The binder covers a surface where a strand of the target lies beside a helix, forming a leucine-rich patch with charged residues around its rim. The target is an integrase arm-type DNA-binding domain-containing protein from Snodgrassella, and the sequence here may be just one domain of it.

Target sequence: MAVHSGKRLTDSKLRNIAPNSNQLTSSSVAGLVFKPSSCTKGTGAWILHYYDKFSKKRTKLTLRHYPKMGIAAAEEEAKFLRAALK

The binder is a nanobody, which starts as: QVQLVESGGGLVQAGGSLRLSCAASGRISDIQAYAWFRQAPGKEREFVAAVIGDRITAYADSVKGRFTISRDNAKNTVFLQMNSLKPEDTAVYYCAASKIVLSPGSAEDVSYWGQGTQVTVSS

Predicted structure:
Amino acid sequence: MAVHSGKRLTDSKLRNIAPNSNQLTSSSVAGLVFKPSSCTKGTGAWILHYYDKFSKKRTKLTLRHYPKMGIAAAEEEAKFLRAALK
Amino acid sequence: QVQLVESGGGLVQAGGSLRLSCAASGRISDIQAYAWFRQAPGKEREFVAAVIGDRITAYADSVKGRFTISRDNAKNTVFLQMNSLKPEDTAVYYCAASKIVLSPGSAEDVSYWGQGTQVTVSS
């Protein structure tokens, strides 16, 4: 119900992100987060969190890492995975 | 620290069926996806099928409708049921496992490979 008004993720924000910063949530795809690296500036993992109604547990999928997988590619992959999980 | 051991390959006539098995052992809790790839002589390894997470499946167009990937989490085993086999399916079939979600067709995402099992389909 609530409309989120968070800003879209941008490359300028991600390429400058400090190691061990807090995770960032995608405003475009539910459950998709960016987890910054613990040791390298401007890098991190794309993670898709979801509830699996068949196994009755919350779980996650780890996608490729930024910058090799950019924001648009991560959001596209996450949309595909969420559709397959319905 | 993950071992994959394939079995079930062999010689079969066109139109026949085979079921491949892949037993996974070691530190498998980190595995996000399992897949089958195949490699015919003189060709690159090509994607066949994958299971991502618990139940998301993907197939190469050339095998859709004929092959089925599945996994038995209790036995840490991945299967490839191959029906309606054609001579073009002749290849070494490799079990693969990845610590990340596999992109269809991308062997570079694979973390661990099995040794392969030969499938030969005669006409």
């Amino acid at each position: 119900m609530a409309v989120h008004s968070g800003k879209r993720l941008t490359d300028s924000k991600l390429r400058n992100i400090a190691p061990n910063s807090n995770q960032l949530t995608s405003s475009s795809v539910a459950g998709l987060v960016f987890k910054p690296s613990s040791c390298t500036k401007g890098t991190g993992a794309w993670i898709l969190h979801y509830y699996d109604k068949f196994s009755k547990k919350r779980t996650k999928l780890t996608l490729r890492h930024y910058p090799k997988m950019g924001i648009a590619a991560a959001e596209e992959e996450a949309k595909f995975l969420r559709a397959a999980l319905k | 620290q993950v071992q994959l051991v394939e079995s079930g390959g062999g010689l079969v006539q066109a139109g026949g069926s085979l079921r491949l098995s892949c037993a996974a052992s070691g530190r498998i809790s980190d595995i996000q996806a399992y897949a089958w790839f195949r490699q015919a002589p003189g060709k690159e390894r090509e994607f066949v099928a994958a299971v991502i997470g618990d139940r998301i499946t993907a197939y190469a167009d050339s095998v859709k409708g004929r092959f089925t990937i599945s996994r038995d989490n209790a036995k840490n085993t991945v299967f490839l049921q191959m029906n309606s086999l054609k001579p073009e399916d002749t290849a070494v079939y490799y079990c693969a496992a990845s610590k990340i979600v596999l992109s269809p067709g991308s062997a570079e995402d694979v973390s661990y490979w099995g040794q392969g099992t030969q499938v030969t389909v005669s006409s």

Every statement about binding comes from a computed assessment of a modelled structure, with nothing measured. Numbering runs sequentially along each chain and follows no antibody scheme.

In the starting model, binder I52 and I56 in CDR2 and V101 in CDR3 cover the patch formed by target L61, L63, L81, A84 and L85. At the rim, binder R55 pairs with target D52, and binder D109 with target R64. Each variant is built on and compared with the working design, meaning the best so far, which at first is the starting nanobody.

The first variant changes Q to D at position 32 and R to Y at position 55. Binder Q32, in CDR1, hydrogen bonds to the backbone of target T62. Binder R55, besides its salt bridge, lies against target F54 and L85 and hydrogen bonds to the L85 backbone. The variant is predicted to bind more weakly. The model cannot place it reliably, so neither edit can be singled out.

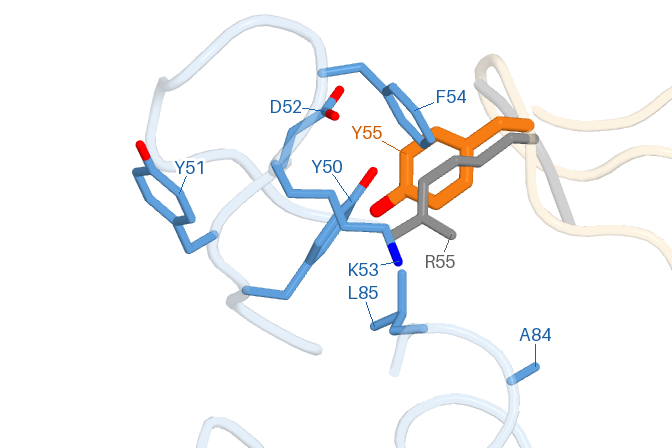
R to Y at position 55 near target D52, F54 and L85, with the old side chain gray, the new one orange and target residues blue. These views use one predicted model apiece and draw its polar contacts as dashes; only those that persist from model to model count as bonds in the text.

Next comes D to S at position 54, in CDR2, where the binder's aspartate sits near the like charge of target D52. Predicted binding is essentially unchanged, and the edit is not kept. The serine only grazes target D52, while binder Q32 gains packing against target T62. Apparently, relieving this repulsion is worth little by itself.

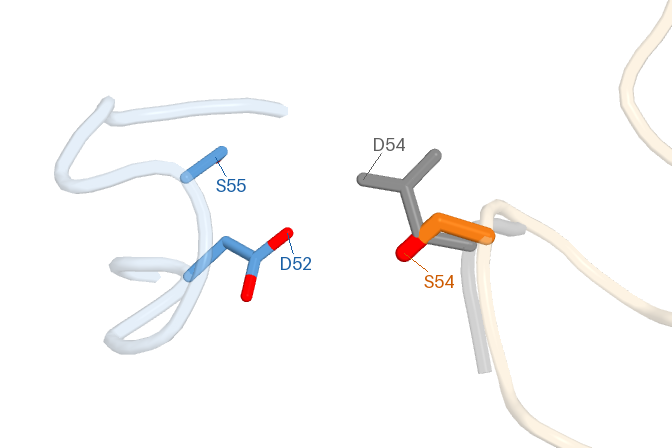
D to S at position 54, with target D52 and S55.

Another variant combines Q to R at position 32, D to E at position 54 and I to L at position 100. The first two sites adjoin target T62 and D52 respectively, and I100, in CDR3, rests on target T62, L63 and R64. Weaker binding is predicted, with no dependable pose. The strand may fit the reshaped side chains poorly, but there are no contacts to confirm it.

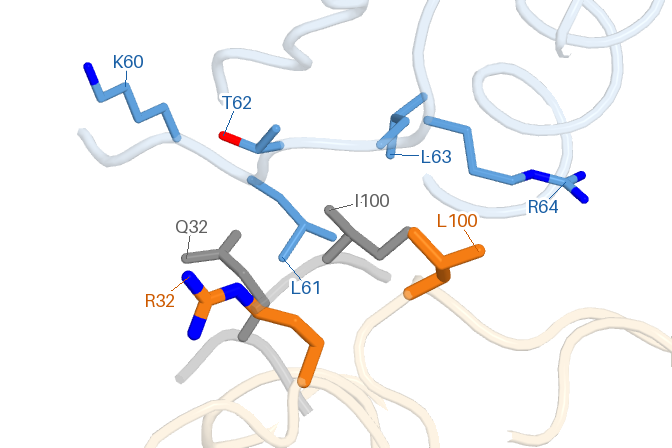
I to L at position 100 and Q to R at position 32, along target K60 to R64.

Now take D to G at position 54, R to M at position 55 and D to E at position 109. These alter the binder's charged residues beside target D52 and its CDR3 salt bridge to target R64. This variant is predicted to bind more weakly, and its placement is uncertain. Methionine cannot reproduce arginine's polar contacts and glycine may loosen the loop, though either explanation is a guess.

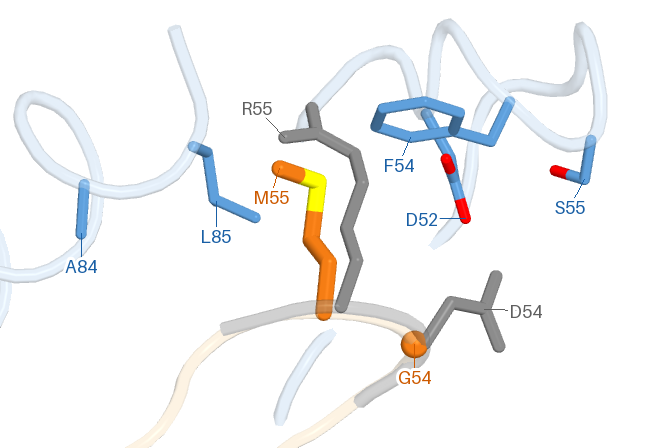
R to M at position 55 and D to G at position 54, near target D52, F54 and L85.

Q to D at position 32 is then tried alone, replacing the binder's hydrogen bond partner for the target T62 backbone. The model predicts weaker binding and settles on no clear pose. Aspartate is shorter, negatively charged and lacks glutamine's side-chain donor, so it plausibly suits this strand less well. This edit could have been enough to hurt the first variant.

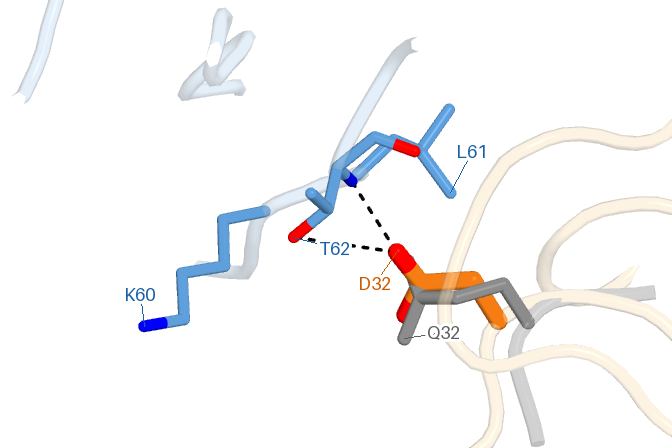
Q to D at position 32, beside target K60, L61 and T62.

The next pair is R to W at position 55 and D to Q at position 109, the binder residues that form salt bridges with target D52 and R64. The result is predicted to bind more weakly. Giving up both charge pairs at once may be costly, but without a trustworthy structure that cannot be separated from tryptophan's bulk.

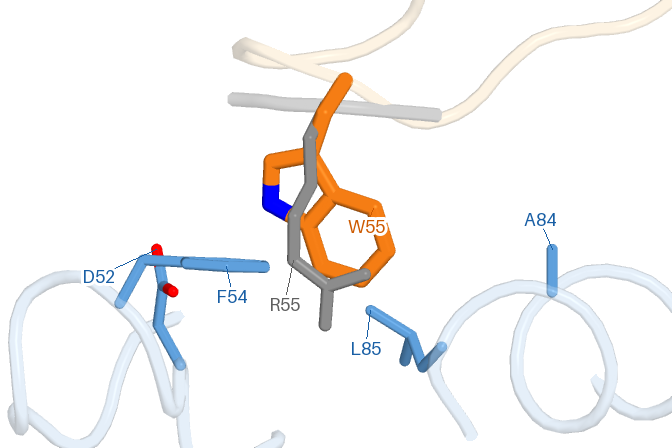
R to W at position 55, with target D52, F54, A84 and L85.

R to M at position 55 returns, alongside I to K at position 100 and S to E at position 106. Binder R55 contacts target D52, F54 and L85, I100 lies along the target strand, and S106, in CDR3, just brushes target R64. Predicted binding weakens, and no convincing pose emerges. A charge at the packing site of I100 is one possible cause among several.

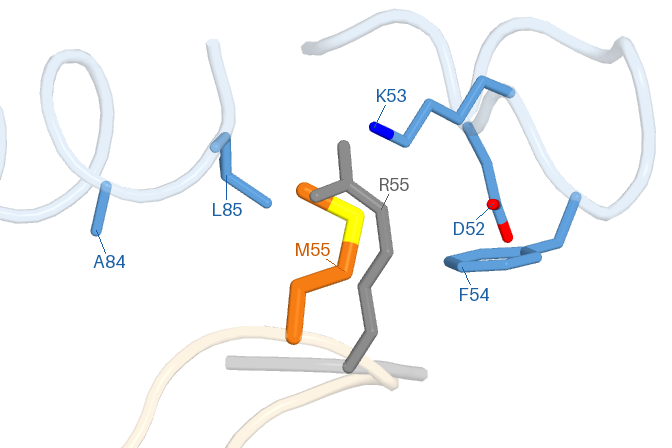
R to M at position 55, near target D52, K53, F54 and L85.

R to Y at position 55 is next paired with S to R at position 106. The old arginine bridges to target D52 and leans on target F54 and L85, while the serine hardly reaches target R64. This variant is predicted to bind more tightly and becomes the working design. Binder Y55 loses the salt bridge but retains the packing and the hydrogen bond to the target L85 backbone. Binder R106 lies against target R64, despite their like charges, and forms a salt bridge with target E77. That new link to the helix is a likely contributor, although the edits are not tested separately.

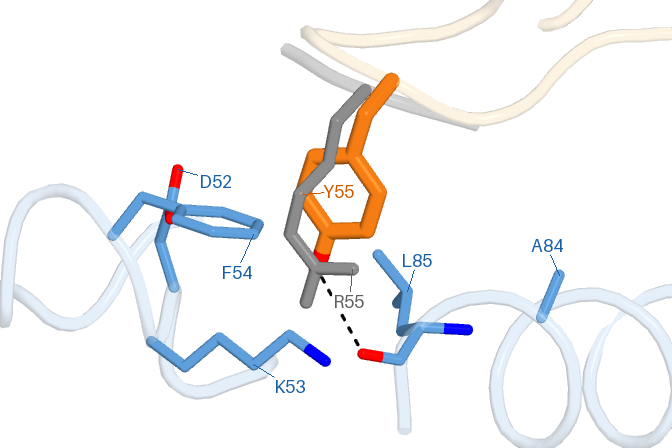
R to Y at position 55, among target D52, K53, F54, A84 and L85.

On that background come Q to D at position 32 and S to V at position 103. Binder Q32 bonds to the target T62 backbone, and S103, in CDR3, makes glancing contact with target E77. The pair is predicted to bind far more weakly. Binder D32 still makes a hydrogen bond to that backbone and V103 meets target F80, but binder V101 loses contact with target L63. The aspartate is the natural suspect, given its earlier result alone.

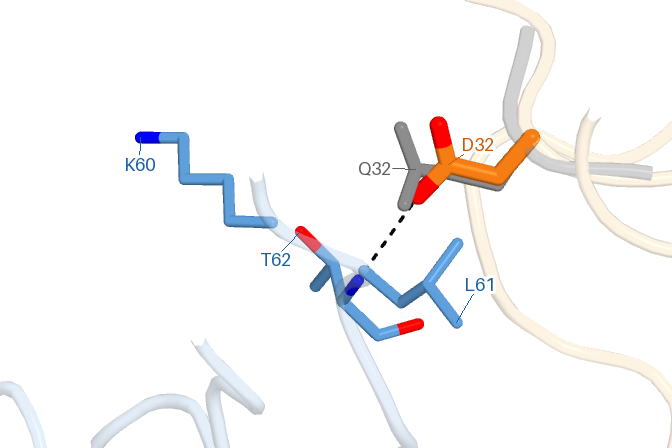
Q to D at position 32, facing target K60, L61 and T62.

The following variant has D to S at position 54, I to V at position 56 and S to V at position 103. Beforehand, binder D54 is close to target D52, I56 covers target L81, A84 and L85, and S103 skims target E77. Tighter binding is predicted, and all three edits join the working design. Binder S54 now hydrogen bonds to target D52, V56 keeps target A84 and L85 but not L81, and V103 scarcely touches the target. Trading repulsion for a hydrogen bond may help, but the same serine alone was neutral earlier, so any benefit seems to depend on its neighbours.

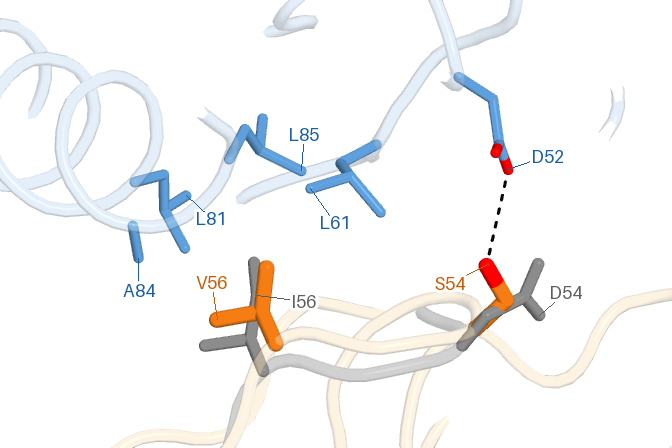
I to V at position 56 and D to S at position 54, with target D52, L81, A84 and L85.

A to E at position 107 changes a CDR3 residue that has no lasting contact with the target. The variant is predicted to bind more tightly, so the edit is carried forward. The glutamate makes no steady contact either, which leaves the gain without a direct explanation. It might influence the loop's shape or complement the positive charge around target R64 and K68.

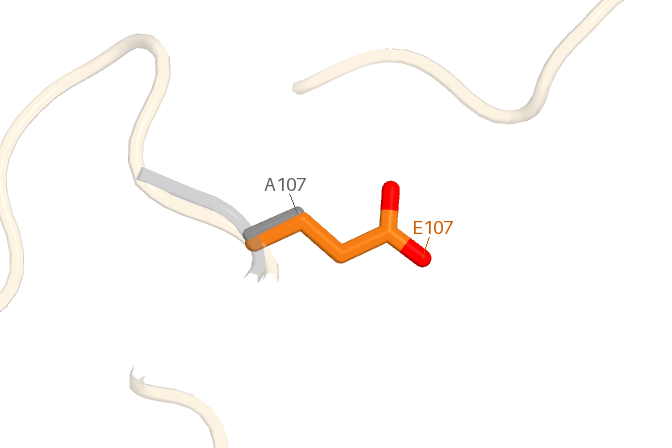
A to E at position 107, with no target residue near enough to draw.

Three starting residues are then restored: S to D at position 54, Y to R at position 55 and R to S at position 106. In the working design, S54 bonds to target D52, Y55 rests on target K53, F54 and L85, and R106 engages target R64 and E77. Predicted binding is much weaker. Binder R55 regains its bridge to target D52, but D54 has no stable partner and S106 only grazes target R64. The recovered bridge apparently cannot make up for the lost packing and polar contacts.

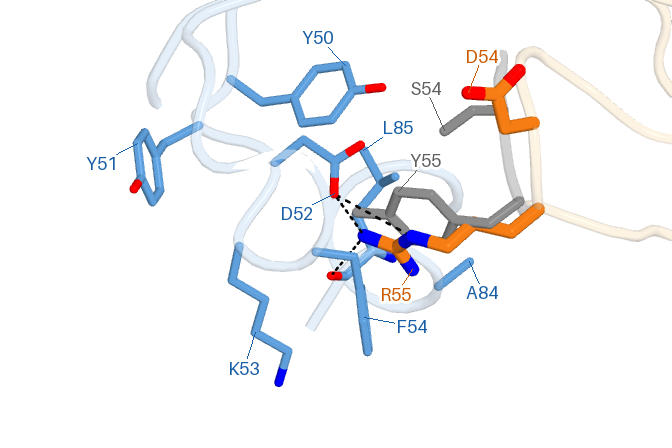
Y to R at position 55 and S to D at position 54, near target D52, K53, F54 and L85.

Next are Y to P at position 55 and V to L at position 101. Binder Y55 covers target K53, F54 and L85, while V101 nestles among target L61, L63 and L81 and makes a backbone-to-backbone hydrogen bond with target T62. This variant is predicted to bind far more weakly and has no reliable pose. Proline could distort CDR2, leucine could crowd the patch, or both.

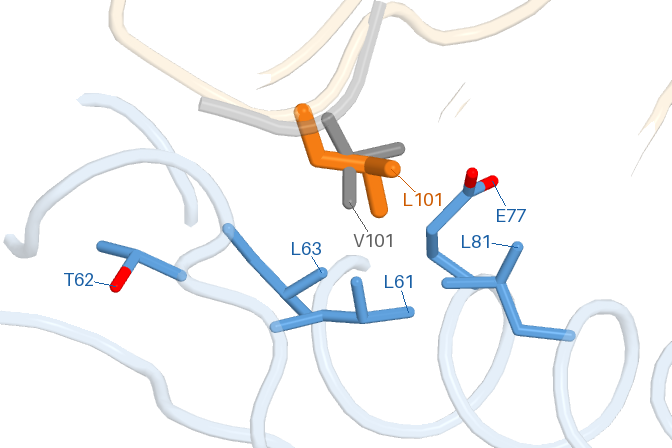
V to L at position 101, among target L61, T62, L63 and L81.

S to V at position 54 and I to T at position 100 alter the binder's hydrogen bond partner for target D52 and its packing against target T62, L63 and R64. Much weaker binding is predicted, and the binder's position is left unresolved. Valine has no hydroxyl to offer and threonine has less nonpolar surface than isoleucine, so either could contribute.

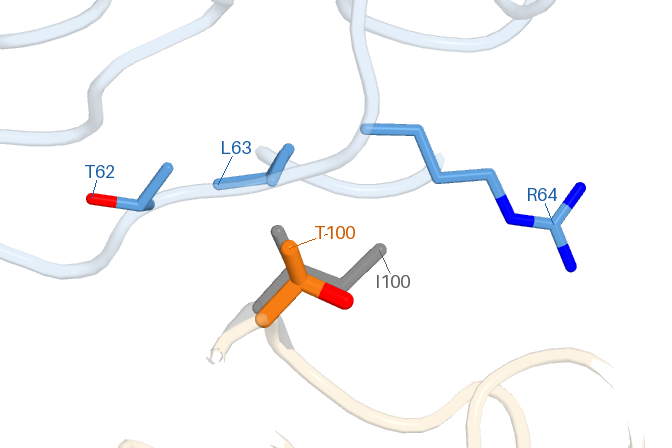
I to T at position 100, against target T62, L63 and R64.

R to Y at position 106 replaces only the arginine that lies on target R64 and pairs with target E77. It is predicted to bind far more weakly. Tyrosine still contacts target R64 but cannot form the salt bridge. Binder V103 picks up target F80, but V101 loses target L63, and target R64 loses its salt bridge to binder E108 and its packing with binder D109. The arginine therefore seems to help seat much of CDR3.

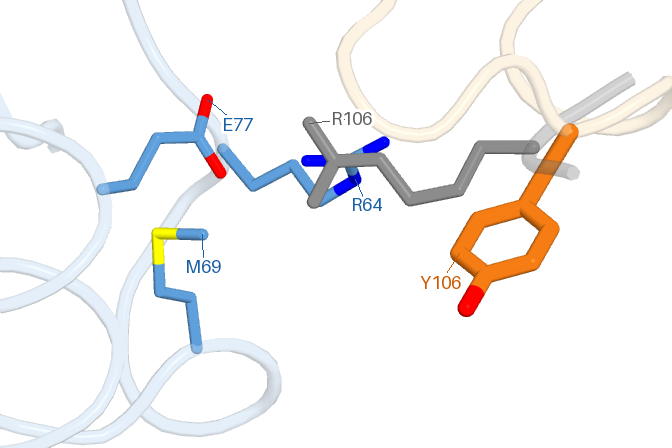
R to Y at position 106, with target R64, M69 and E77.

V to S at position 101 changes the binder residue sitting among target L61, L63 and L81. The prediction is for much weaker binding. Serine keeps the backbone bond to target T62 and still touches target L61 and L63, but no longer L81. Binder R106 also loses its bridge to target E77, while V103 gains target F80. A small polar side chain probably fills this greasy site too poorly to hold the loop against the helix.

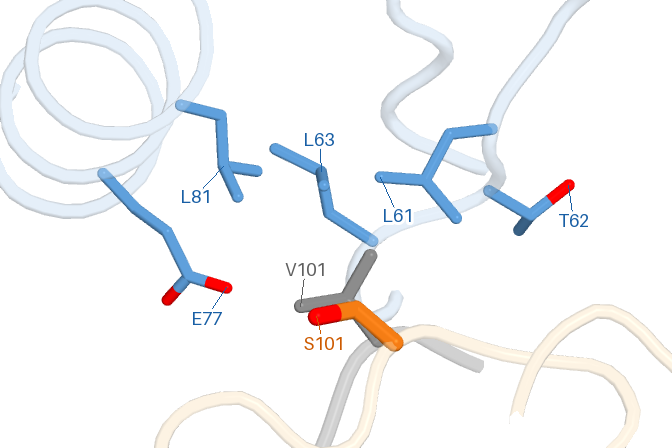
V to S at position 101, with target L61, L63, E77 and L81.

Y to M at position 55 and R to W at position 106 replace the binder's ring on target K53, F54 and L85 and its charged partner for target E77. The combination is predicted to bind far more weakly, without a pose firm enough to inspect. Tryptophan cannot make the salt bridge, which fits the tyrosine result at position 106, but methionine may share the blame.

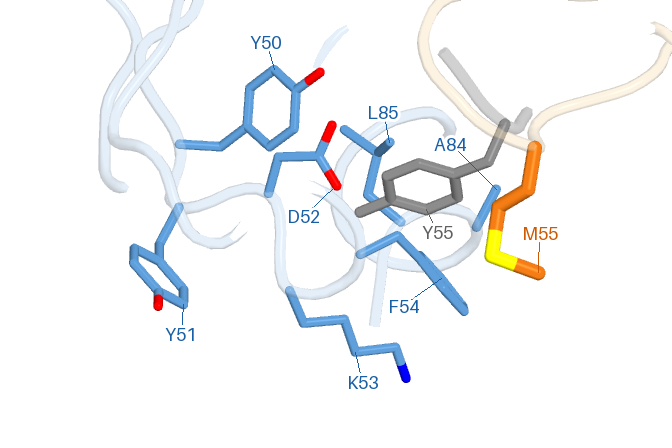
Y to M at position 55, near target K53, F54 and L85.

The best design overall is the working design reached with A to E at position 107. It also carries S54, Y55, V56, V103 and R106, has a confidently modelled interface, and is predicted to bind far more tightly than the start.

Final sequence: QVQLVESGGGLVQAGGSLRLSCAASGRISDIQAYAWFRQAPGKEREFVAAVIGSYVTAYADSVKGRFTISRDNAKNTVFLQMNSLKPEDTAVYYCAASKIVLVPGREEDVSYWGQGTQVTVSS

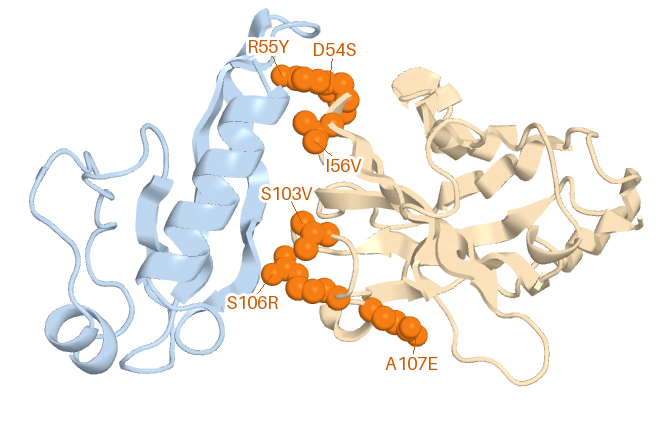
The whole final complex, with the target pale blue, the binder pale orange and side chains that differ from the start as orange spheres.

For this target, the predictions favor a nonpolar centre held against the strand. Binder I100 lies along target T62 to R64, V101 and I52 cover the leucines, and Q32 bonds to the target T62 backbone. On the CDR2 side, they favor Y55 against target F54 and L85, in combination with a small hydrogen-bonding S54 facing target D52 and a compact V56 on the helix. On the CDR3 side, they favor R106 reaching target E77, followed by an acidic stretch: E107 makes no steady contact, E108 pairs with target R64 and K68, and D109 with target R64.

The clearest things to avoid, each predicted to weaken binding on its own, are aspartate at binder position 32, serine at 101 and tyrosine in place of arginine at 106. Replacing binder I100 or D109, or enlarging V101, also looks unfavorable, though only combined edits support that. Contact with target F80 is a poor sign of progress here, since it is gained only in variants predicted to bind much more weakly.